The target is pyrroloquinoline quinone biosynthesis protein PqqD from Streptomyces.

Target sequence: MNGAPARCWRLRRGVRLGHDPVRRTPVLLHPEGVLLLNETAAAILRVCQDTAGAAEIEDVLAERYDTVDTEEVEAFLAALAARHLLEPVTSAQTSAPGGAGPESGRHCGG

Starting binder: MKEEEAEFTVNGKTYRFRLFFYRDPYGNYAVRVRWESDDEIDEDVRDRLYSVILAEMSYFINQ

The predicted pose of the binder on its target:
Amino acid sequence: MNGAPARCWRLRRGVRLGHDPVRRTPVLLHPEGVLLLNETAAAILRVCQDTAGAAEIEDVLAERYDTVDTEEVEAFLAALAARHLLEPVTSAQTSAPGGAGPESGRHCGG
Amino acid sequence: MKEEEAEFTVNGKTYRFRLFFYRDPYGNYAVRVRWESDDEIDEDVRDRLYSVILAEMSYFINQ
């Protein structure tokens, strides 16, 4: 069975997690504004600070919740990518076209 | 959606913008910024913007 292309994510440049010190709430700071995160969104994006795959994110959520809707998690990630808040990780060490990259599987190094 | 106007001054230059407060489809509170200038935004201007937004966000949530 061939490996599906791994999808790893990290926060885009200029996008970072911050904290509202008055309300003690995590926030996402980005060039077009601010997103005040609910608990689930914060847990997801915390993993993405250091490059994360969907499987890693789902495993973290499974430790906290009885059920994890993987389709909803992936839809959330895609929505943030469409808004230029997340980006796929591209290996600078592997630029050869047409070959299998070292970035296979659902798990990212991190 | 709630709309507010804001401005601040950094290094002698005044930046004016509109803030749009809303809830996203996933239940997060959000602010989108529309600048009245097409100037590029430096890091120090962006940091000031975030401080303003966080103060306004707290007010918006309490409404």

All structures and binding changes here are computational predictions, not measurements.

With p.Tyr26Glu/p.Tyr50Trp in the binder, predicted affinity falls sharply. Loop residue Tyr26 lies against target Phe76 and Ala79, while helical Tyr50 covers target Leu29, His30 and Val34. The variant cannot be placed reliably, but a charge on a greasy surface and an oversized ring are both plausible causes.

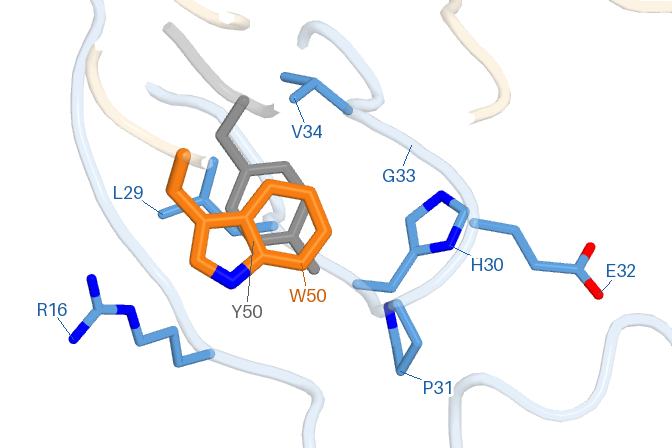
p.Tyr50Trp near target Leu29, His30 and Val34, with the old side chain gray, the new one orange and the target blue. Only one of the repeated predictions is pictured each time, with dashes for its possible hydrogen bonds; some don't hold up in repeat predictions, and the text doesn't count them.

The binder's helix takes p.Ile53Phe/p.Leu54Ser, and computed binding goes down. In the parent, Ile53 rests on target Val34, and Leu54 grazes target Asp20, Val27 and Val34. No dependable complex emerges; enlarging one side chain while making its neighbor small and polar may spoil the fit.

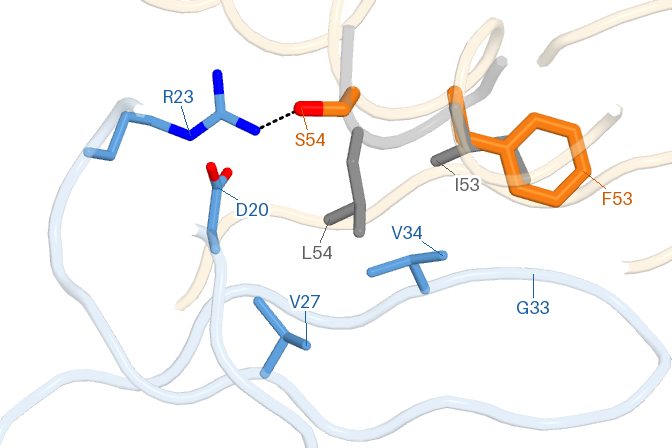
p.Ile53Phe/p.Leu54Ser beside target Asp20, Val27 and Val34.

The design p.Asp24Val/p.Met57Ile is inferior by the score. Binder Asp24, on a strand, only brushes target Leu35, whereas helical Met57 leans on target Leu36. Branched isoleucine may lack methionine's reach, though the uncertain binding mode leaves that a guess.

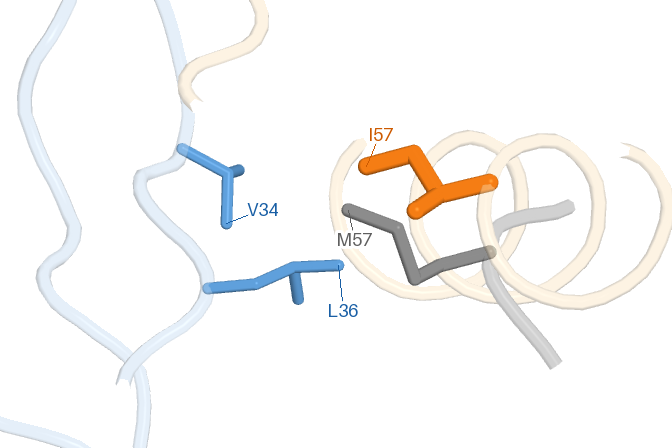
p.Met57Ile with target Val34 and Leu36.

The pair p.Arg32Glu/p.Arg46Asp is predicted to be harmful. The binder's strand residue Arg32 sits near target Glu32, and its helical Arg46 touches target Pro31 and hydrogen-bonds to that backbone. The new arrangement is unresolved, but two charge reversals near an acidic loop could be repulsive.

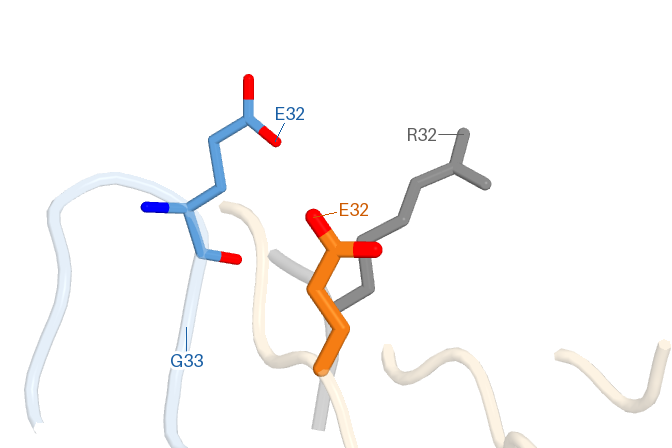
p.Arg32Glu, overlaid on the parent's pose, near target Glu32 and Gly33.

Predicted affinity rises with p.Tyr50His/p.Ala55Glu, and this becomes the parent. Binder His50 keeps tyrosine's contacts with target Leu29 and Val34 and the hydrogen bond to the target His30 backbone. Glu55, on the same helix, has no lasting partner. Elsewhere, binder Asn28, Ile53 and Leu54 gain contacts with target Leu37, Gly33 and Arg23, respectively. The smaller ring may let the helix settle, but neither swap is tested alone.

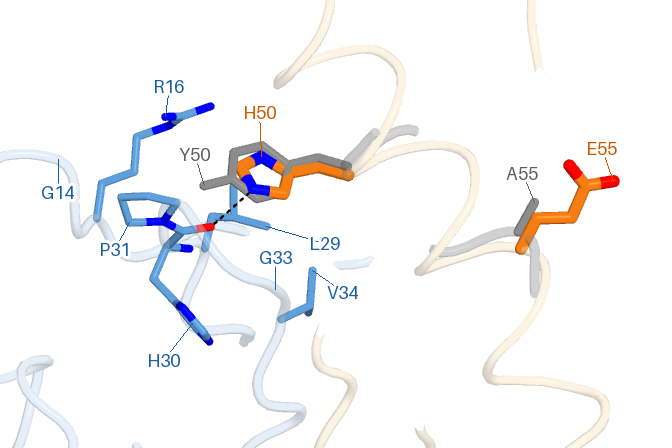
p.Tyr50His/p.Ala55Glu, with target Leu29, His30 and Val34.

Computed binding goes down steeply with p.Asp24Asn/p.Asp47Asn. In this parent, binder Asp24 and helical Asp47 form salt bridges with target Arg83 and Arg16, respectively. Neutral amides cannot supply that charge pairing, which may be why no convincing complex forms.

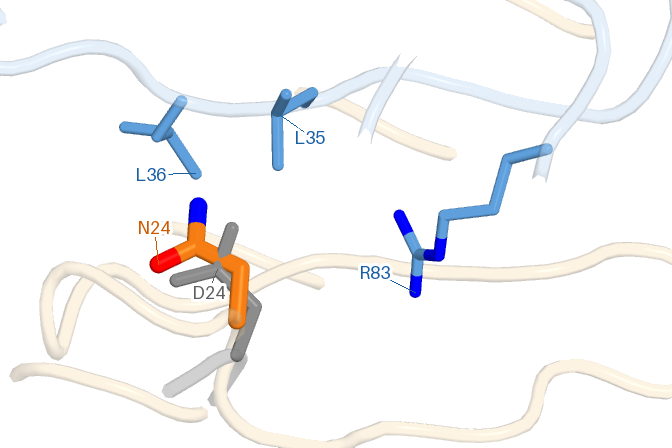
p.Asp24Asn near target Leu35, Leu36 and Arg83.

The design p.Asp24Pro/p.Ile61Leu is predicted to be very damaging. Proline removes the charge facing target Arg83 and could distort the binder's strand. The helical swap, where Ile61 meets target Leu36, looks milder, but without a trustworthy structure the two cannot be separated.

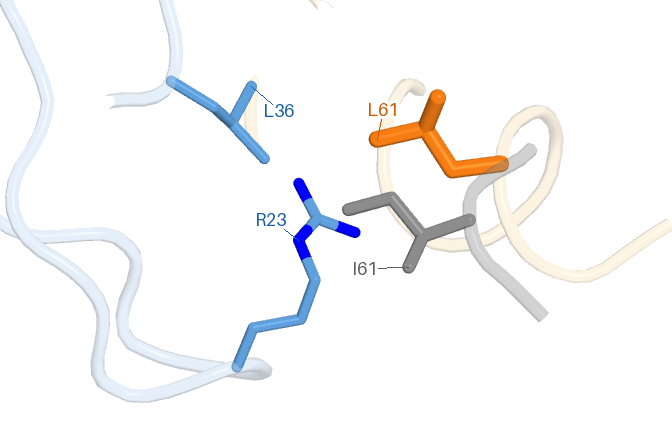
p.Ile61Leu beside target Arg23 and Leu36.

With p.Tyr26Asn/p.His50Tyr, predicted affinity falls. Binder Tyr50 makes the same contacts as histidine. Binder Asn26, however, loses tyrosine's hold on target Phe76 and Ala79 and its hydrogen bonds to target Asn38 and Ala75, and neighboring Asn28 loosens too. That suggests a cost at position 26, although restoring Tyr50 may contribute.

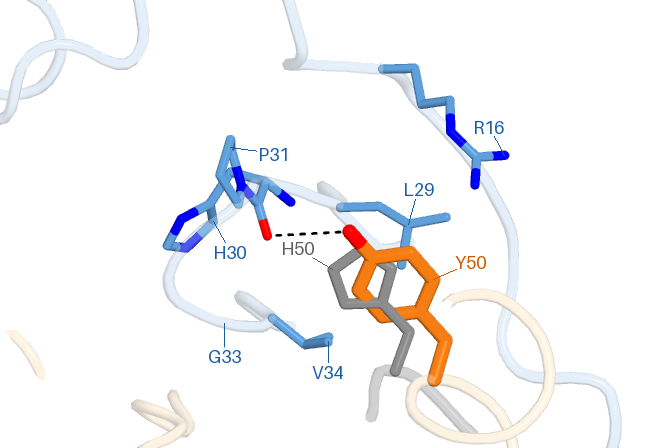
p.His50Tyr among target Leu29, His30 and Val34.

The combination p.Tyr22Glu/p.Tyr26Gly is inferior by the score. The binder's strand residue Tyr22 hydrogen-bonds to target Arg83, and glutamate finds no stable contact despite its complementary charge. Binder Gly26 keeps the backbone bond to target Asn38 but has no side chain to cover target Phe76 and Ala79, so that bond alone seems insufficient.

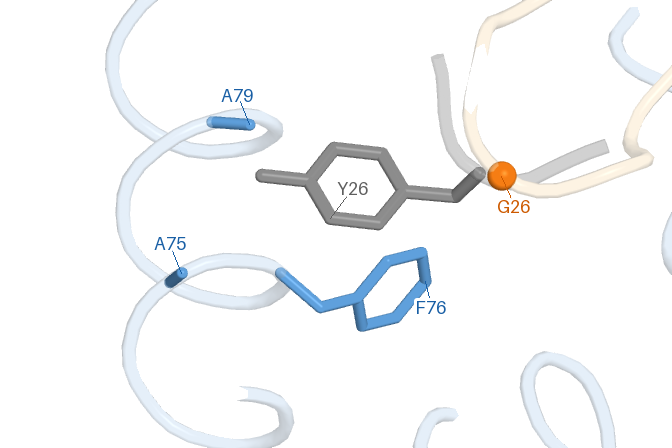
p.Tyr26Gly facing target Ala75, Phe76 and Ala79.

For p.Gly27Ile/p.Met57Trp, computed binding goes far down. The binder's strand residue Gly27 hardly reaches target Asn38; isoleucine there meets target Leu35 and Leu37, but binder Asn28 loses those same partners. Binder Trp57 also gives up methionine's contact with target Leu36. The added bulk seems to displace existing packing.

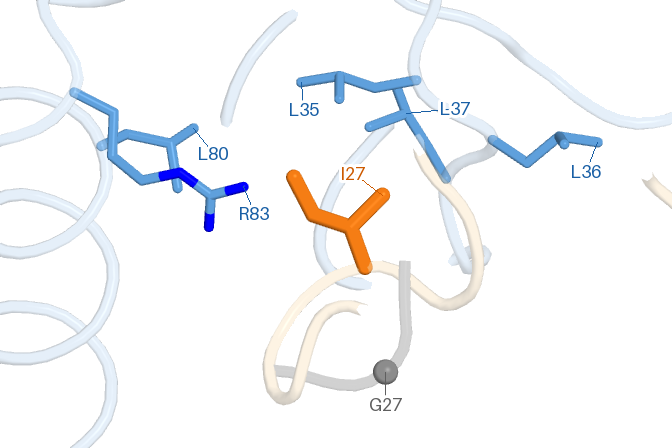
p.Gly27Ile near target Leu35 and Leu37, with the parent overlaid on the new pose.

The design p.Ala30Met/p.His50Thr is predicted to be very harmful. The binder's strand residue Ala30 just skims target Val34 and Leu35, where methionine might crowd. Threonine is probably too short to replace binder His50 against target Leu29 and the His30 backbone. The complex is too uncertain to confirm either idea.

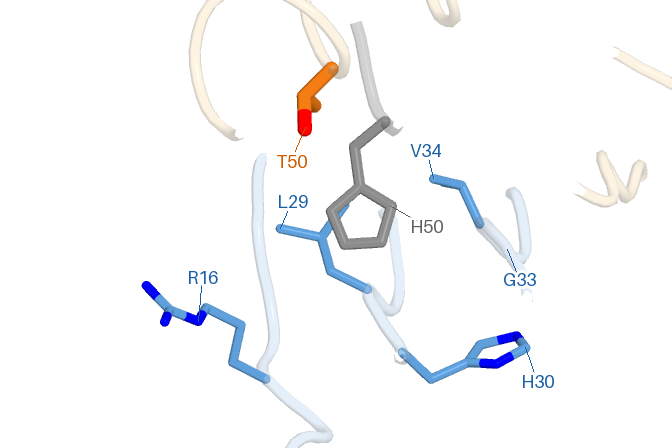
p.His50Thr near target Leu29, His30 and Val34.

The pair p.Asp24Phe/p.Tyr26Met is superior by the score and is carried forward. Binder Phe24 trades the salt bridge to target Arg83 for a nonpolar patch of target Leu35, Phe76, Ala79 and Leu80. Binder Met26 keeps the backbone bond to target Asn38 and reaches among target Thr40, Ala41, Ile44, Val68, Glu72, Val73 and Phe76. Between them, binder Pro25 now meets target Ala75, Phe76 and Ala79. This burial apparently outweighs the losses, including binder Asp47's salt bridge and some Asn28 contacts, though the swaps share the credit.

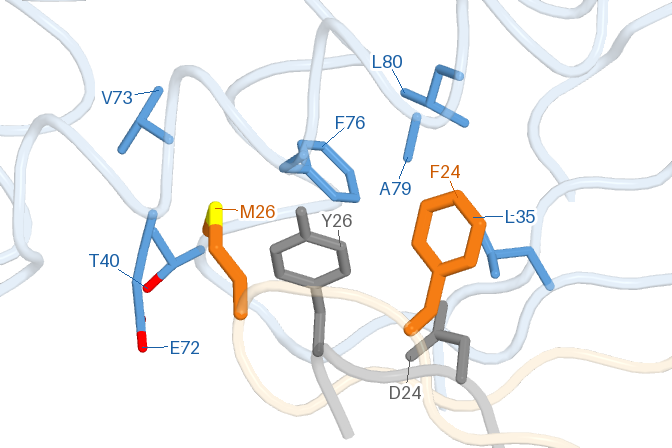
p.Asp24Phe/p.Tyr26Met against target Leu35, Val73, Phe76 and Leu80.

Predicted affinity falls a long way with p.Phe24Tyr/p.Met26Lys. The binder gains a hydroxyl where Phe24 covers the nonpolar patch and a charge where Met26 fills a largely hydrophobic pocket. Both could be costly to bury, and the variant has no reliable placement.

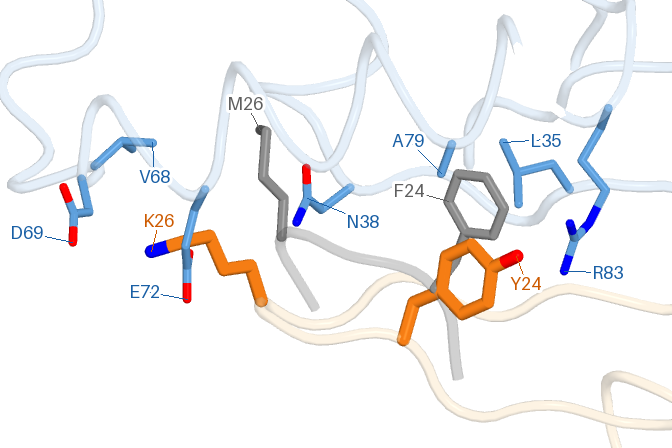
p.Phe24Tyr/p.Met26Lys, overlaid on the parent's pose, near target Leu35, Val68, Glu72 and Ala79.

The design p.Met26Lys/p.Asn28Tyr is far inferior by the score. Binder Asn28, on a strand, hydrogen-bonds to the target Asn38 backbone, which a large ring might prevent. Again the binding mode is unclear. Lysine recurs in both losses, casting suspicion on it despite nearby target Glu72, but it is never isolated.

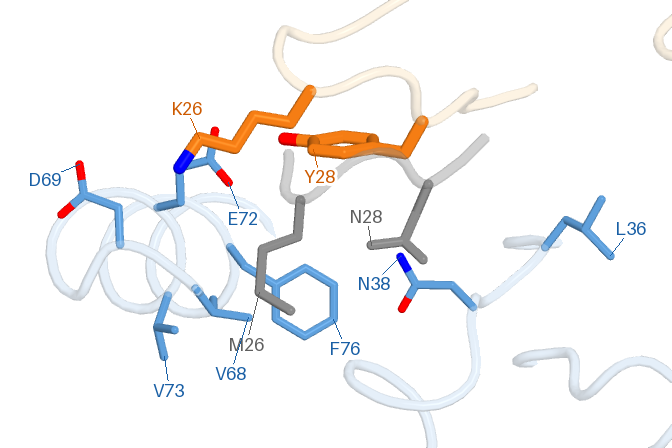
p.Met26Lys/p.Asn28Tyr, overlaid on the parent's pose, near target Asn38, Glu72 and Phe76.

With p.Val31Ala/p.Val52Leu, computed binding goes up strongly, giving a new parent. Binder Ala31 retains valine's backbone pairing with target Val34, and helical position 52 stays off the target. Binder Asn28, Ala30 and His50 gain contacts with target Leu37, Leu35 and the Gly33 backbone, respectively, while binder Ile61 leaves target Leu36. The swapped residues' own contacts don't explain the gain; repacking inside the binder might.

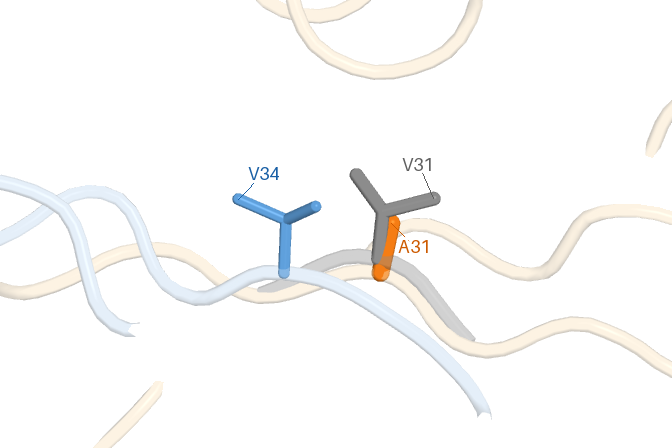
p.Val31Ala beside target Val34.

The helix swaps p.Arg46Lys/p.Leu54Pro are predicted to be severely damaging. Binder Lys46 loses arginine's contact with target Pro31. Binder Pro54 still touches target Asp20 but drops leucine's contact with target Val34 and its backbone bond to target Arg23. Binder His50 and Ile53 also leave target Gly33, consistent with proline disturbing the helix.

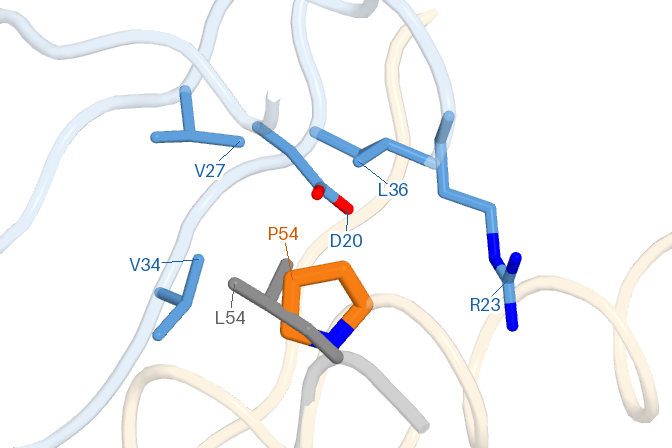
p.Leu54Pro among target Asp20, Arg23 and Val34.

The best design overall carries p.Asp24Phe/p.Tyr26Met/p.Val31Ala/p.Tyr50His/p.Val52Leu/p.Ala55Glu. It has a confidently modelled interface and far higher predicted affinity than the start.

Final binder: MKEEEAEFTVNGKTYRFRLFFYRFPMGNYAARVRWESDDEIDEDVRDRLHSLILEEMSYFINQ

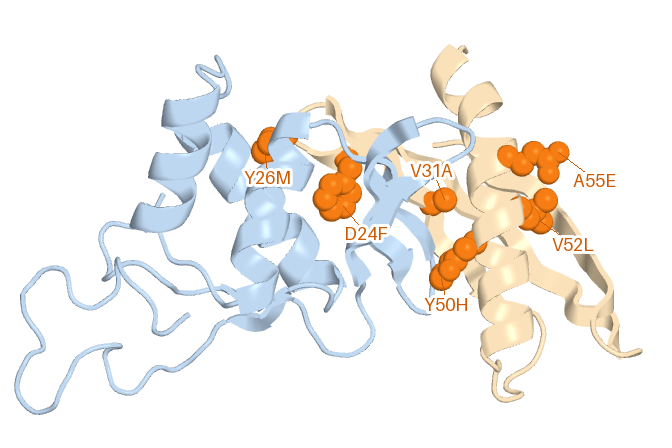
The final complex, target pale blue and binder pale orange, with changed side chains as orange spheres.

The predictions favor a binder strand whose backbone at 29, 31 and 33 pairs with target Leu36, Val34 and Glu32. Just before it, they favor hydrophobic side chains against the target's helices: phenylalanine at 24, proline at 25 and flexible methionine at 26. Binder Tyr22 and Asn28 add hydrogen bonds to target Arg83 and Asn38. On the binder's helix, the preferred set is Arg46 against target Pro31, a compact hydrogen-bonding ring at 50, and aliphatic Ile53, Leu54 and Met57 over target Val34 and Leu36.

Since every swap has a partner, the cautions are inferences. The predictions disfavor charged or small residues at binder position 26, extra bulk at 27, 28 and 30, tryptophan at 50 or 57, proline at 24 or 54, and acids facing the target's Pro31–Glu32 loop.